# Designing a minibinder for an MSMEG_0570 family protein

The target is the MSMEG_0570 family nitrogen starvation response protein from Betaproteobacteria.

Target sequence: MPVVRFDVMWPDATVMKCQSPSTVIRNFLHEGQRVSLSEFLKISELGLSAASERVREKYGFACSAAIDQLEIILAKATDFQGWEAAVVQVIRMD

Starting binder sequence: MSEAEKKAAQRRIRKLMKRYMKEFKKLKKKLSGRALERKAYKYILAALRLAVAHAKDKEAFNIFLAFMRRVRRLMQ

Backbone model:
Amino acid sequence: MPVVRFDVMWPDATVMKCQSPSTVIRNFLHEGQRVSLSEFLKISELGLSAASERVREKYGFACSAAIDQLEIILAKATDFQGWEAAVVQVIRMD
Amino acid sequence: MSEAEKKAAQRRIRKLMKRYMKEFKKLKKKLSGRALERKAYKYILAALRLAVAHAKDKEAFNIFLAFMRRVRRLMQ
Repeated sequence: MPVVRFDVMWPDATVMKCQSPSTVIRNFLHEGQRVSLSEFLKISELGLSAASERVREKYGFACSAAIDQLEIILAKATDFQGWEAAVVQVIRMD
Repeated sequence: MSEAEKKAAQRRIRKLMKRYMKEFKKLKKKLSGRALERKAYKYILAALRLAVAHAKDKEAFNIFLAFMRRVRRLMQ
């Protein structure tokens, strides 16, 4: 399965190495993109859900990789609850 | 949203997660492995979508994440 890797810098400057099991994620996230935390969560859910659906359509089974990545993103986001103006940046997209 | 409205929403969310867990446990009695994963996928994804929709409500957000983690643990 093709894997799209992308790196995310969180508001505390930590870098998260992320992956999507489908290139469809490129329709949702772009290298250099800066978004609010809340927008990042919305875009990530849409993109990784689409990636999960694409894998299910193509291979006939649920792919855990997209859902696992989304869970990791949502868990990290709890560190920034209350940071309405917090910014997340996609610093690299393969 | 008032404090009463926020608490009512949190009660509805807990009730929903309890219902999803009940449905997941019915599936687990009949299925295992990949078959269980295929059927459970919808509940996991639904919970993640709701967590995103309630990202600003810390208690609601954590209720959805706890549900998903528990389902994953039970599938192992």

All structures and binding outcomes here are computed predictions, and none was measured in an assay.

## Binder helix 2 and the surface facing it

Does Val52Met reduce the starting binder's affinity for the target?

Prediction: Yes, it reduces it sharply. Val52, on binder helix 2, nestles against the target's Leu41, Lys42, Glu45 and Leu74. With methionine, the binder cannot be placed reliably, so there are no new contacts to interpret. The longer side chain may not fit the space that valine fills.

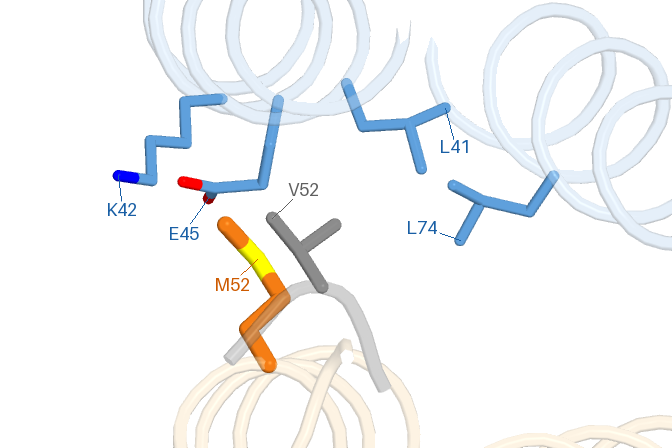
Val52Met laid onto the earlier design's pose, with the old side chain gray, the new one orange, and target Leu41, Lys42, Glu45 and Leu74 blue. Dashes in these pictures mark polar contacts in a single prediction; only those that persist from model to model count as bonds in the text.

Does Arg38Glu help or hurt?

Prediction: It helps binding greatly. Arg38 only grazes the target's Gly60 and Phe61, whereas glutamate forms a salt bridge with target Arg56. Reversing the charge probably suits this positive part of the surface. The mutation is carried forward in the best design so far.

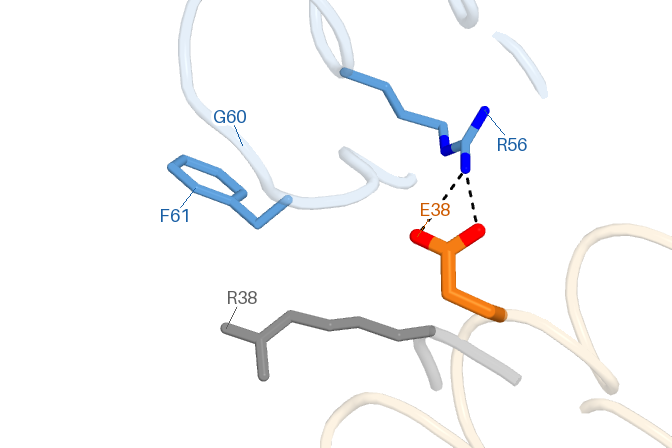
Arg38Glu with target Arg56, Gly60 and Phe61.

Is the binder worse after Ile44Arg than the best design so far?

Prediction: No, it binds better. Isoleucine hardly reaches target Ile67, while arginine lies against it and forms salt bridges with target Asp68 and Glu71. A long carbon stem with a positive tip seems well matched to a hydrophobic residue beside acidic ones, even though binder Arg69 loses its bridge to Glu71 and binder Arg72 its bridge to Asp68. Ile44Arg is kept.

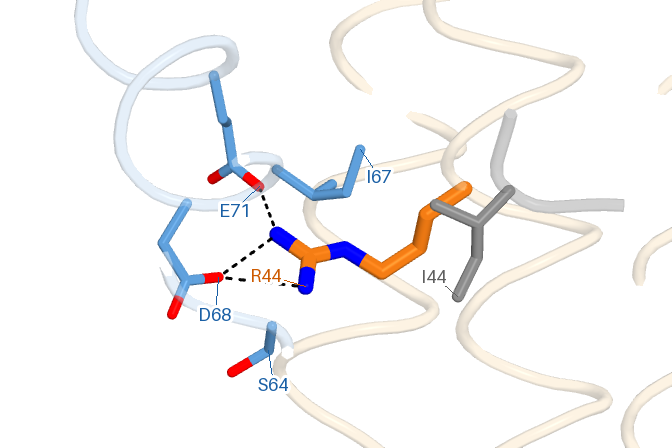
Ile44Arg with target Ser64, Ile67, Asp68 and Glu71.

Should Leu48Val go into affinity maturation?

Prediction: Yes, it seems to boost binding. Leucine touches the target's Ile67, Leu70 and Leu74, and valine keeps the leucines while trading Ile67 for Glu45. Binder Arg69 also regains its salt bridge with target Glu71, though binder Val52 and Met68 lose touch with Leu74. The helices may settle differently, but the contacts give no clear cause. Leu48Val joins Arg38Glu/Ile44Arg.

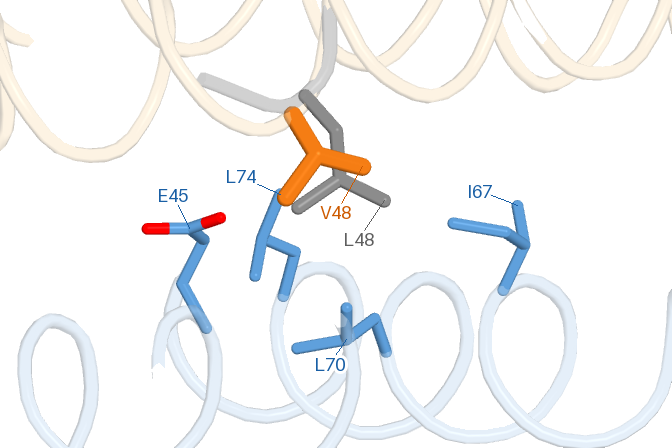
Leu48Val with target Glu45, Ile67, Leu70 and Leu74.

Is the Val48Arg variant predicted to be the better binder in this round?

Prediction: No, it binds far worse. Arginine touches target Ile67 and Leu70 but gives up valine's contacts with Glu45 and Leu74. Burying a charge among hydrophobic side chains without a salt bridge is the likely cost. Val48 stays.

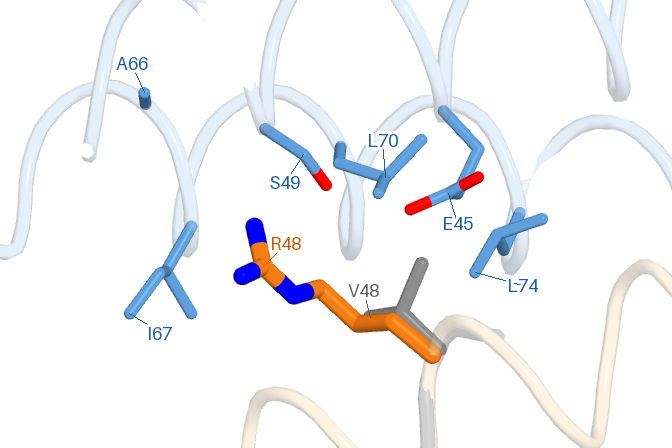
Val48Arg with target Glu45, Ile67, Leu70 and Leu74.

## Binder helix 3

Does Phe61Val reduce the binder's affinity for the target?

Prediction: No, it leaves it about as it is. The binder's Phe61 spans target Leu41, Leu74 and Thr78, while valine reaches only Thr78. Binder Ala51 and Val52 gain contact with Leu74, which may make up for the missing ring. Phenylalanine is retained.

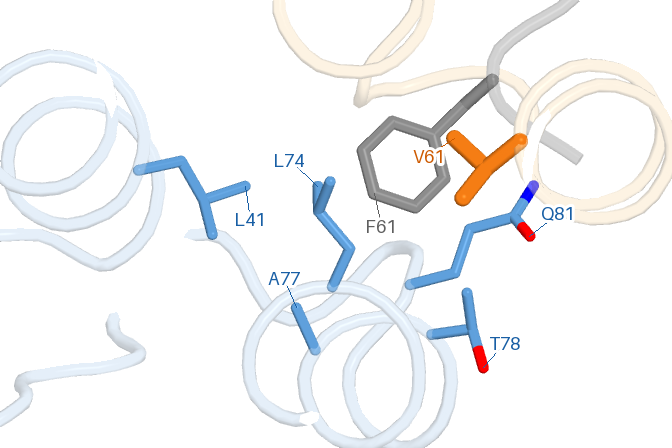
Phe61Val with target Leu41, Leu74 and Thr78.

Does Arg72Lys help or hurt?

Prediction: Neither. Arginine rests against target Glu71 and pairs with its charge, while lysine pairs with target Asp68 instead. Either positive side chain apparently finds a partner on this acidic patch. Arg72 stays.

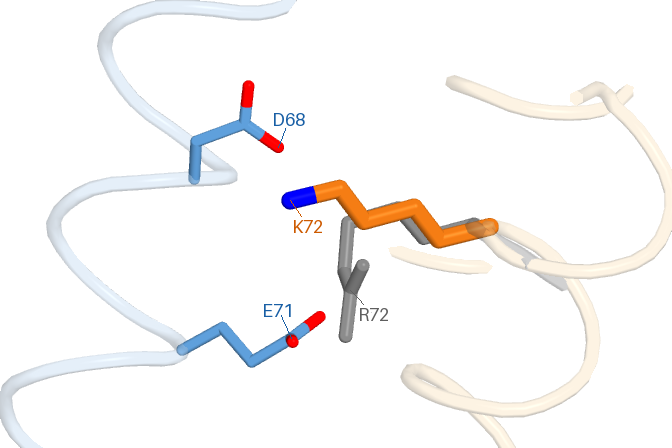
Arg72Lys with target Asp68 and Glu71.

Is the binder worse after Asn62Arg than the best design so far?

Prediction: No, it binds about the same. Asparagine's hydrogen bond to target Gln81 disappears, and arginine finds no lasting partner. Gln81 instead meets the binder's Ala55 backbone and Phe61, perhaps offsetting the loss. The mutation is not kept.

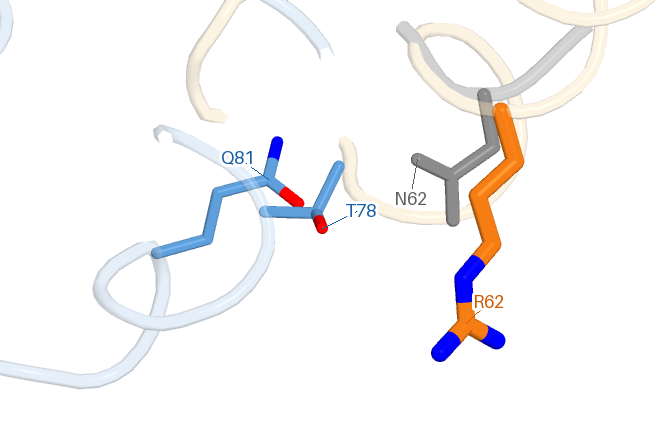
Asn62Arg with target Thr78 and Gln81.

## Across the binder's helices

Should Val52Tyr go into affinity maturation?

Prediction: No, it seems to undermine binding severely. Tyrosine keeps valine's contacts with target Leu41 and Glu45, loses target Lys42, and reaches Leu70 and Leu74, with a hydrogen bond to the Leu70 backbone. However, binder Val48 loses target Glu45 and Leu74, and binder Phe61 loses Leu41. The bulky ring probably makes room for itself at its neighbours' expense.

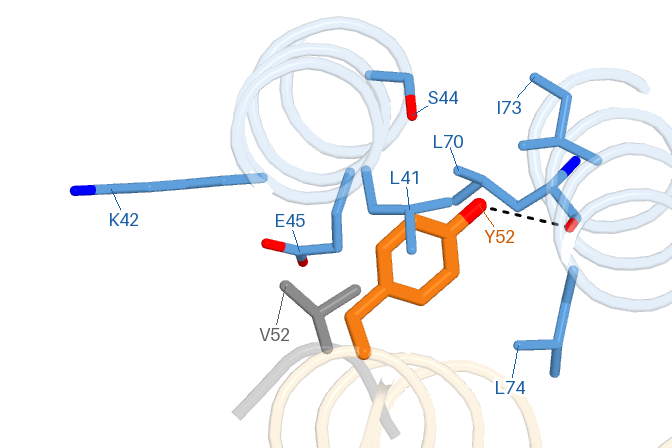
Val52Tyr with target Leu41, Lys42, Glu45, Leu70 and Leu74.

Is the Tyr41Met variant predicted to be the better binder in this round?

Prediction: No, it is comparable. Tyr41, on binder helix 2, hydrogen-bonds to target Ser52 and leans on Arg56 and Ala62. Methionine lies along target Ala62, Cys63, Ser64 and Ile67, and this packing may substitute for the hydrogen bond. Tyr41 stays.

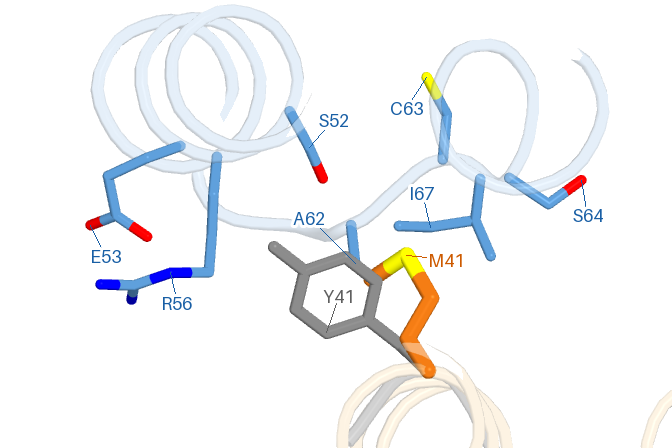
Tyr41Met with target Ser52, Arg56, Ala62, Cys63, Ser64 and Ile67.

Does Met68Leu reduce the binder's affinity for the target?

Prediction: No, it is essentially unchanged. Met68, on binder helix 3, touches target Ile67 and Glu71, and leucine keeps only Glu71. Reaching Ile67 from here appears dispensable when one hydrophobic side chain replaces another. Methionine is retained.

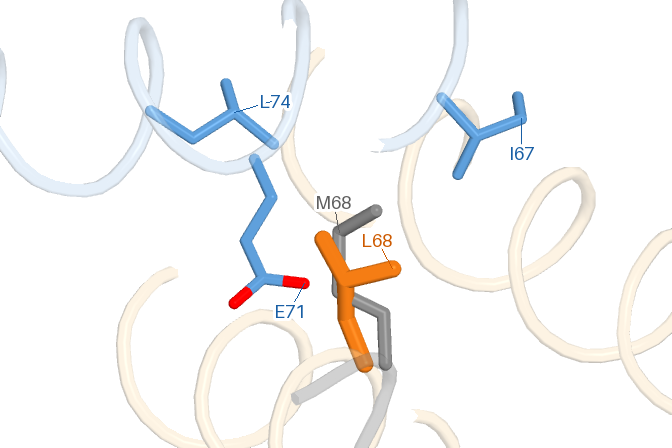
Met68Leu with target Ile67, Glu71 and Leu74.

Does Ala4Lys help or hurt?

Prediction: Neither. At this position on binder helix 1, neither alanine nor lysine makes a persistent contact with the target, which probably explains why the added charge matters little. Ala4 stays.

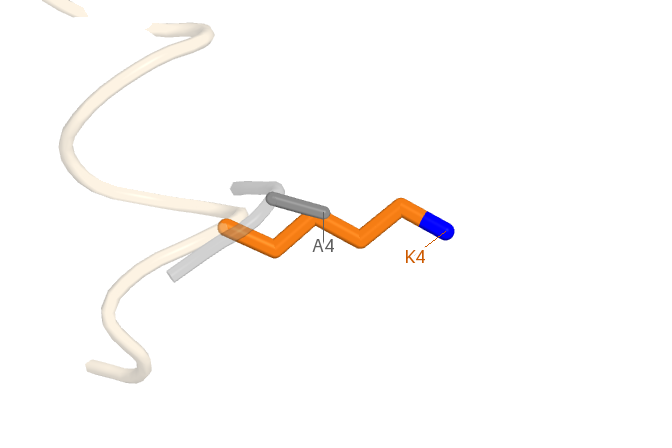
Ala4Lys, with no target residue close enough to be drawn.

## The patch around target Leu74

Is the binder worse after Val52Ala than the best design so far?

Prediction: Yes, it binds worse. Alanine still touches target Glu45 but no longer reaches the target's Leu41 or Lys42. New contacts from binder Ala55 to target Ser38 and Leu41 apparently do not compensate. Taken with methionine and tyrosine, this suggests a valine-sized space where overfilling costs more than underfilling. Val52 stays.

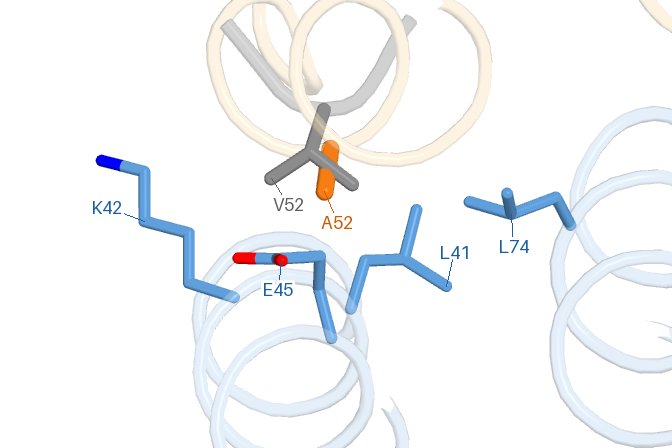
Val52Ala with target Leu41, Lys42, Glu45 and Leu74.

Should Val48Thr go into affinity maturation?

Prediction: It is optional, as binding seems unaffected. Threonine loses target Glu45 but holds on to Leu70 and Leu74. Its branched shape resembles valine's, and an uncharged hydroxyl seems acceptable here. The mutation is not carried forward.

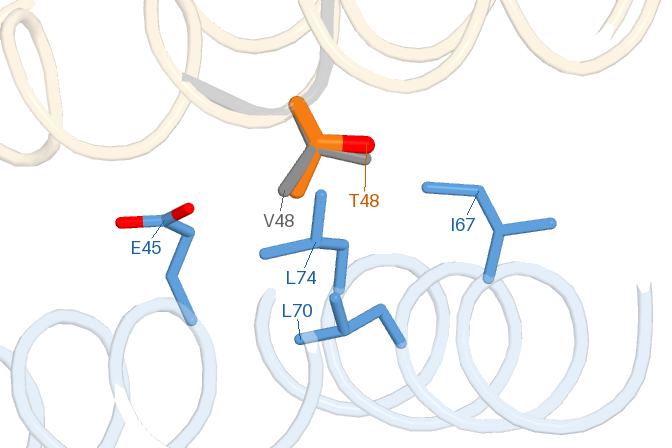
Val48Thr with target Glu45, Ile67, Leu70 and Leu74.

Is the Val48Phe variant predicted to be the better binder in this round?

Prediction: No, it binds comparably. Phenylalanine keeps valine's contacts and adds target Leu41, while binder Tyr41 loses its packing against target Arg56 and Ala62. These changes may cancel out. Since so large a ring is tolerated, size alone cannot explain valine's advantage over leucine. Val48 remains.

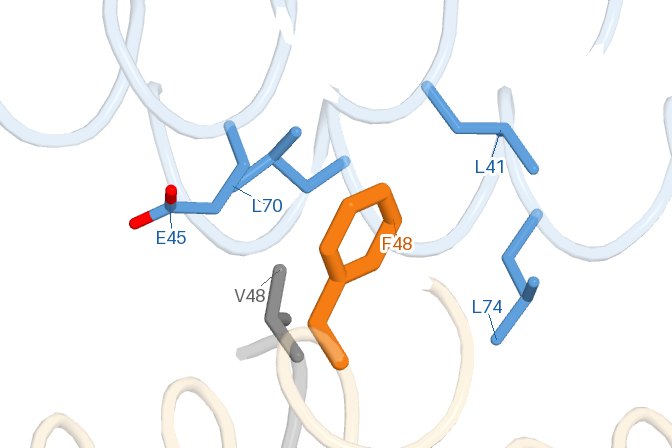
Val48Phe with target Leu41, Glu45, Leu70 and Leu74.

## Around target Glu71 and Arg56

Does Met68Arg reduce the binder's affinity for the target?

Prediction: Yes, it reduces it greatly. Arginine gains a salt bridge with target Glu71 but loses Ile67. Leucine also lost Ile67 without harm, so the likelier problem is a charge crowded near binder Arg44, Arg69 and Arg72, which already pair with Glu71. Farther away, binder Phe61 loses target Leu41 and binder Asn62 its hydrogen bond to Gln81. Met68 stays.

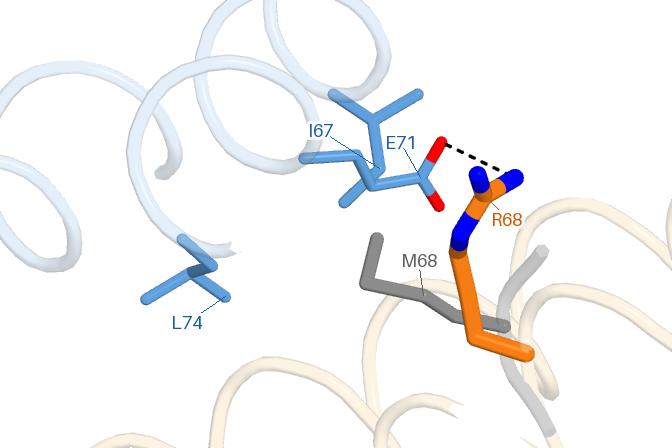
Met68Arg with target Ile67, Glu71 and Leu74.

Does Lys42Tyr help or hurt?

Prediction: Neither. The binder's Lys42, on helix 2, sits near the similarly charged target Arg56. Tyrosine replaces that pairing with a hydrogen bond and packing, but binder Tyr41 loses its own contact with Arg56, possibly cancelling the benefit. Lysine is retained.

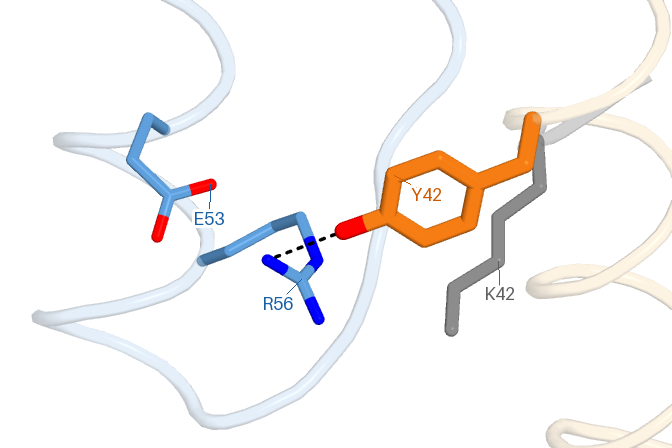
Lys42Tyr with target Glu53 and Arg56.

Is the binder worse after Tyr41Gln than the best design so far?

Prediction: No, it binds about the same. Glutamine preserves the hydrogen bond to target Ser52 and adds others to Arg56 and the Cys63 backbone. These polar contacts seem to stand in for the ring's packing. Tyr41 stays.

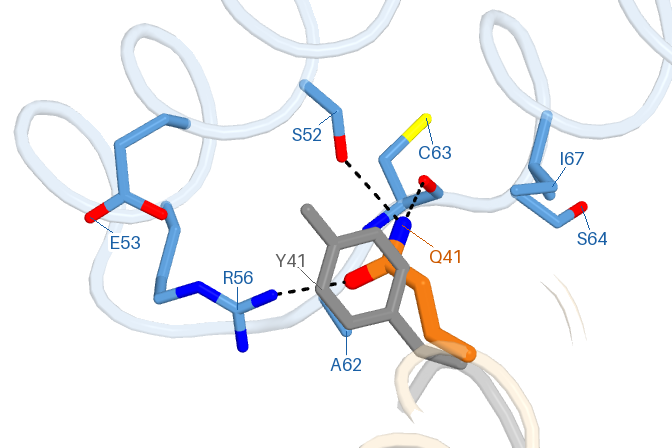
Tyr41Gln with target Ser52, Arg56, Ala62 and Cys63.

## The whole interface

The best design overall carries Arg38Glu/Ile44Arg/Leu48Val. It is predicted to bind far better than the starting binder, and its interface is modelled with confidence.

Final binder sequence: MSEAEKKAAQRRIRKLMKRYMKEFKKLKKKLSGRALEEKAYKYRLAAVRLAVAHAKDKEAFNIFLAFMRRVRRLMQ

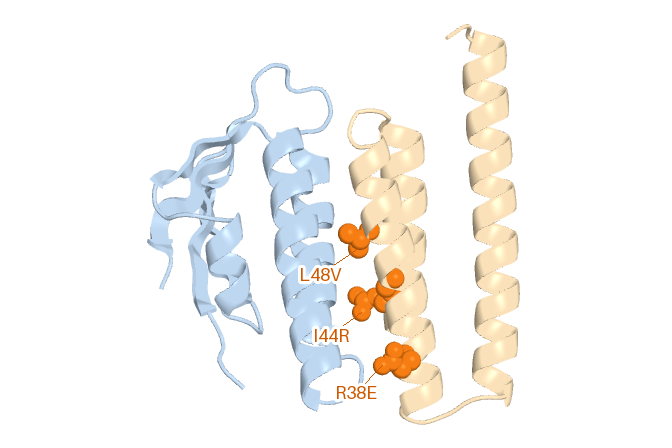
The final complex, with the target pale blue, the binder pale orange, and the side chains of Arg38Glu/Ile44Arg/Leu48Val as orange spheres.

The predictions favor a binder whose helices 2 and 3 cover the target's Leu41, Leu70 and Leu74 with uncharged side chains and match the charges nearby. That means glutamate at binder position 38 facing target Arg56, and arginine at 44 lying across target Ile67 to reach Asp68 and Glu71. Position 52 does best with valine, while 48 does about equally well with valine, threonine or phenylalanine and less well with leucine. Position 68 suits methionine or leucine. Binder positions 41, 42, 61, 62 and 72 also meet the target but tolerate the replacements tried.

The predictions argue against a larger or smaller side chain at 52, and against arginine at 48 or 68, even where it gains a salt bridge.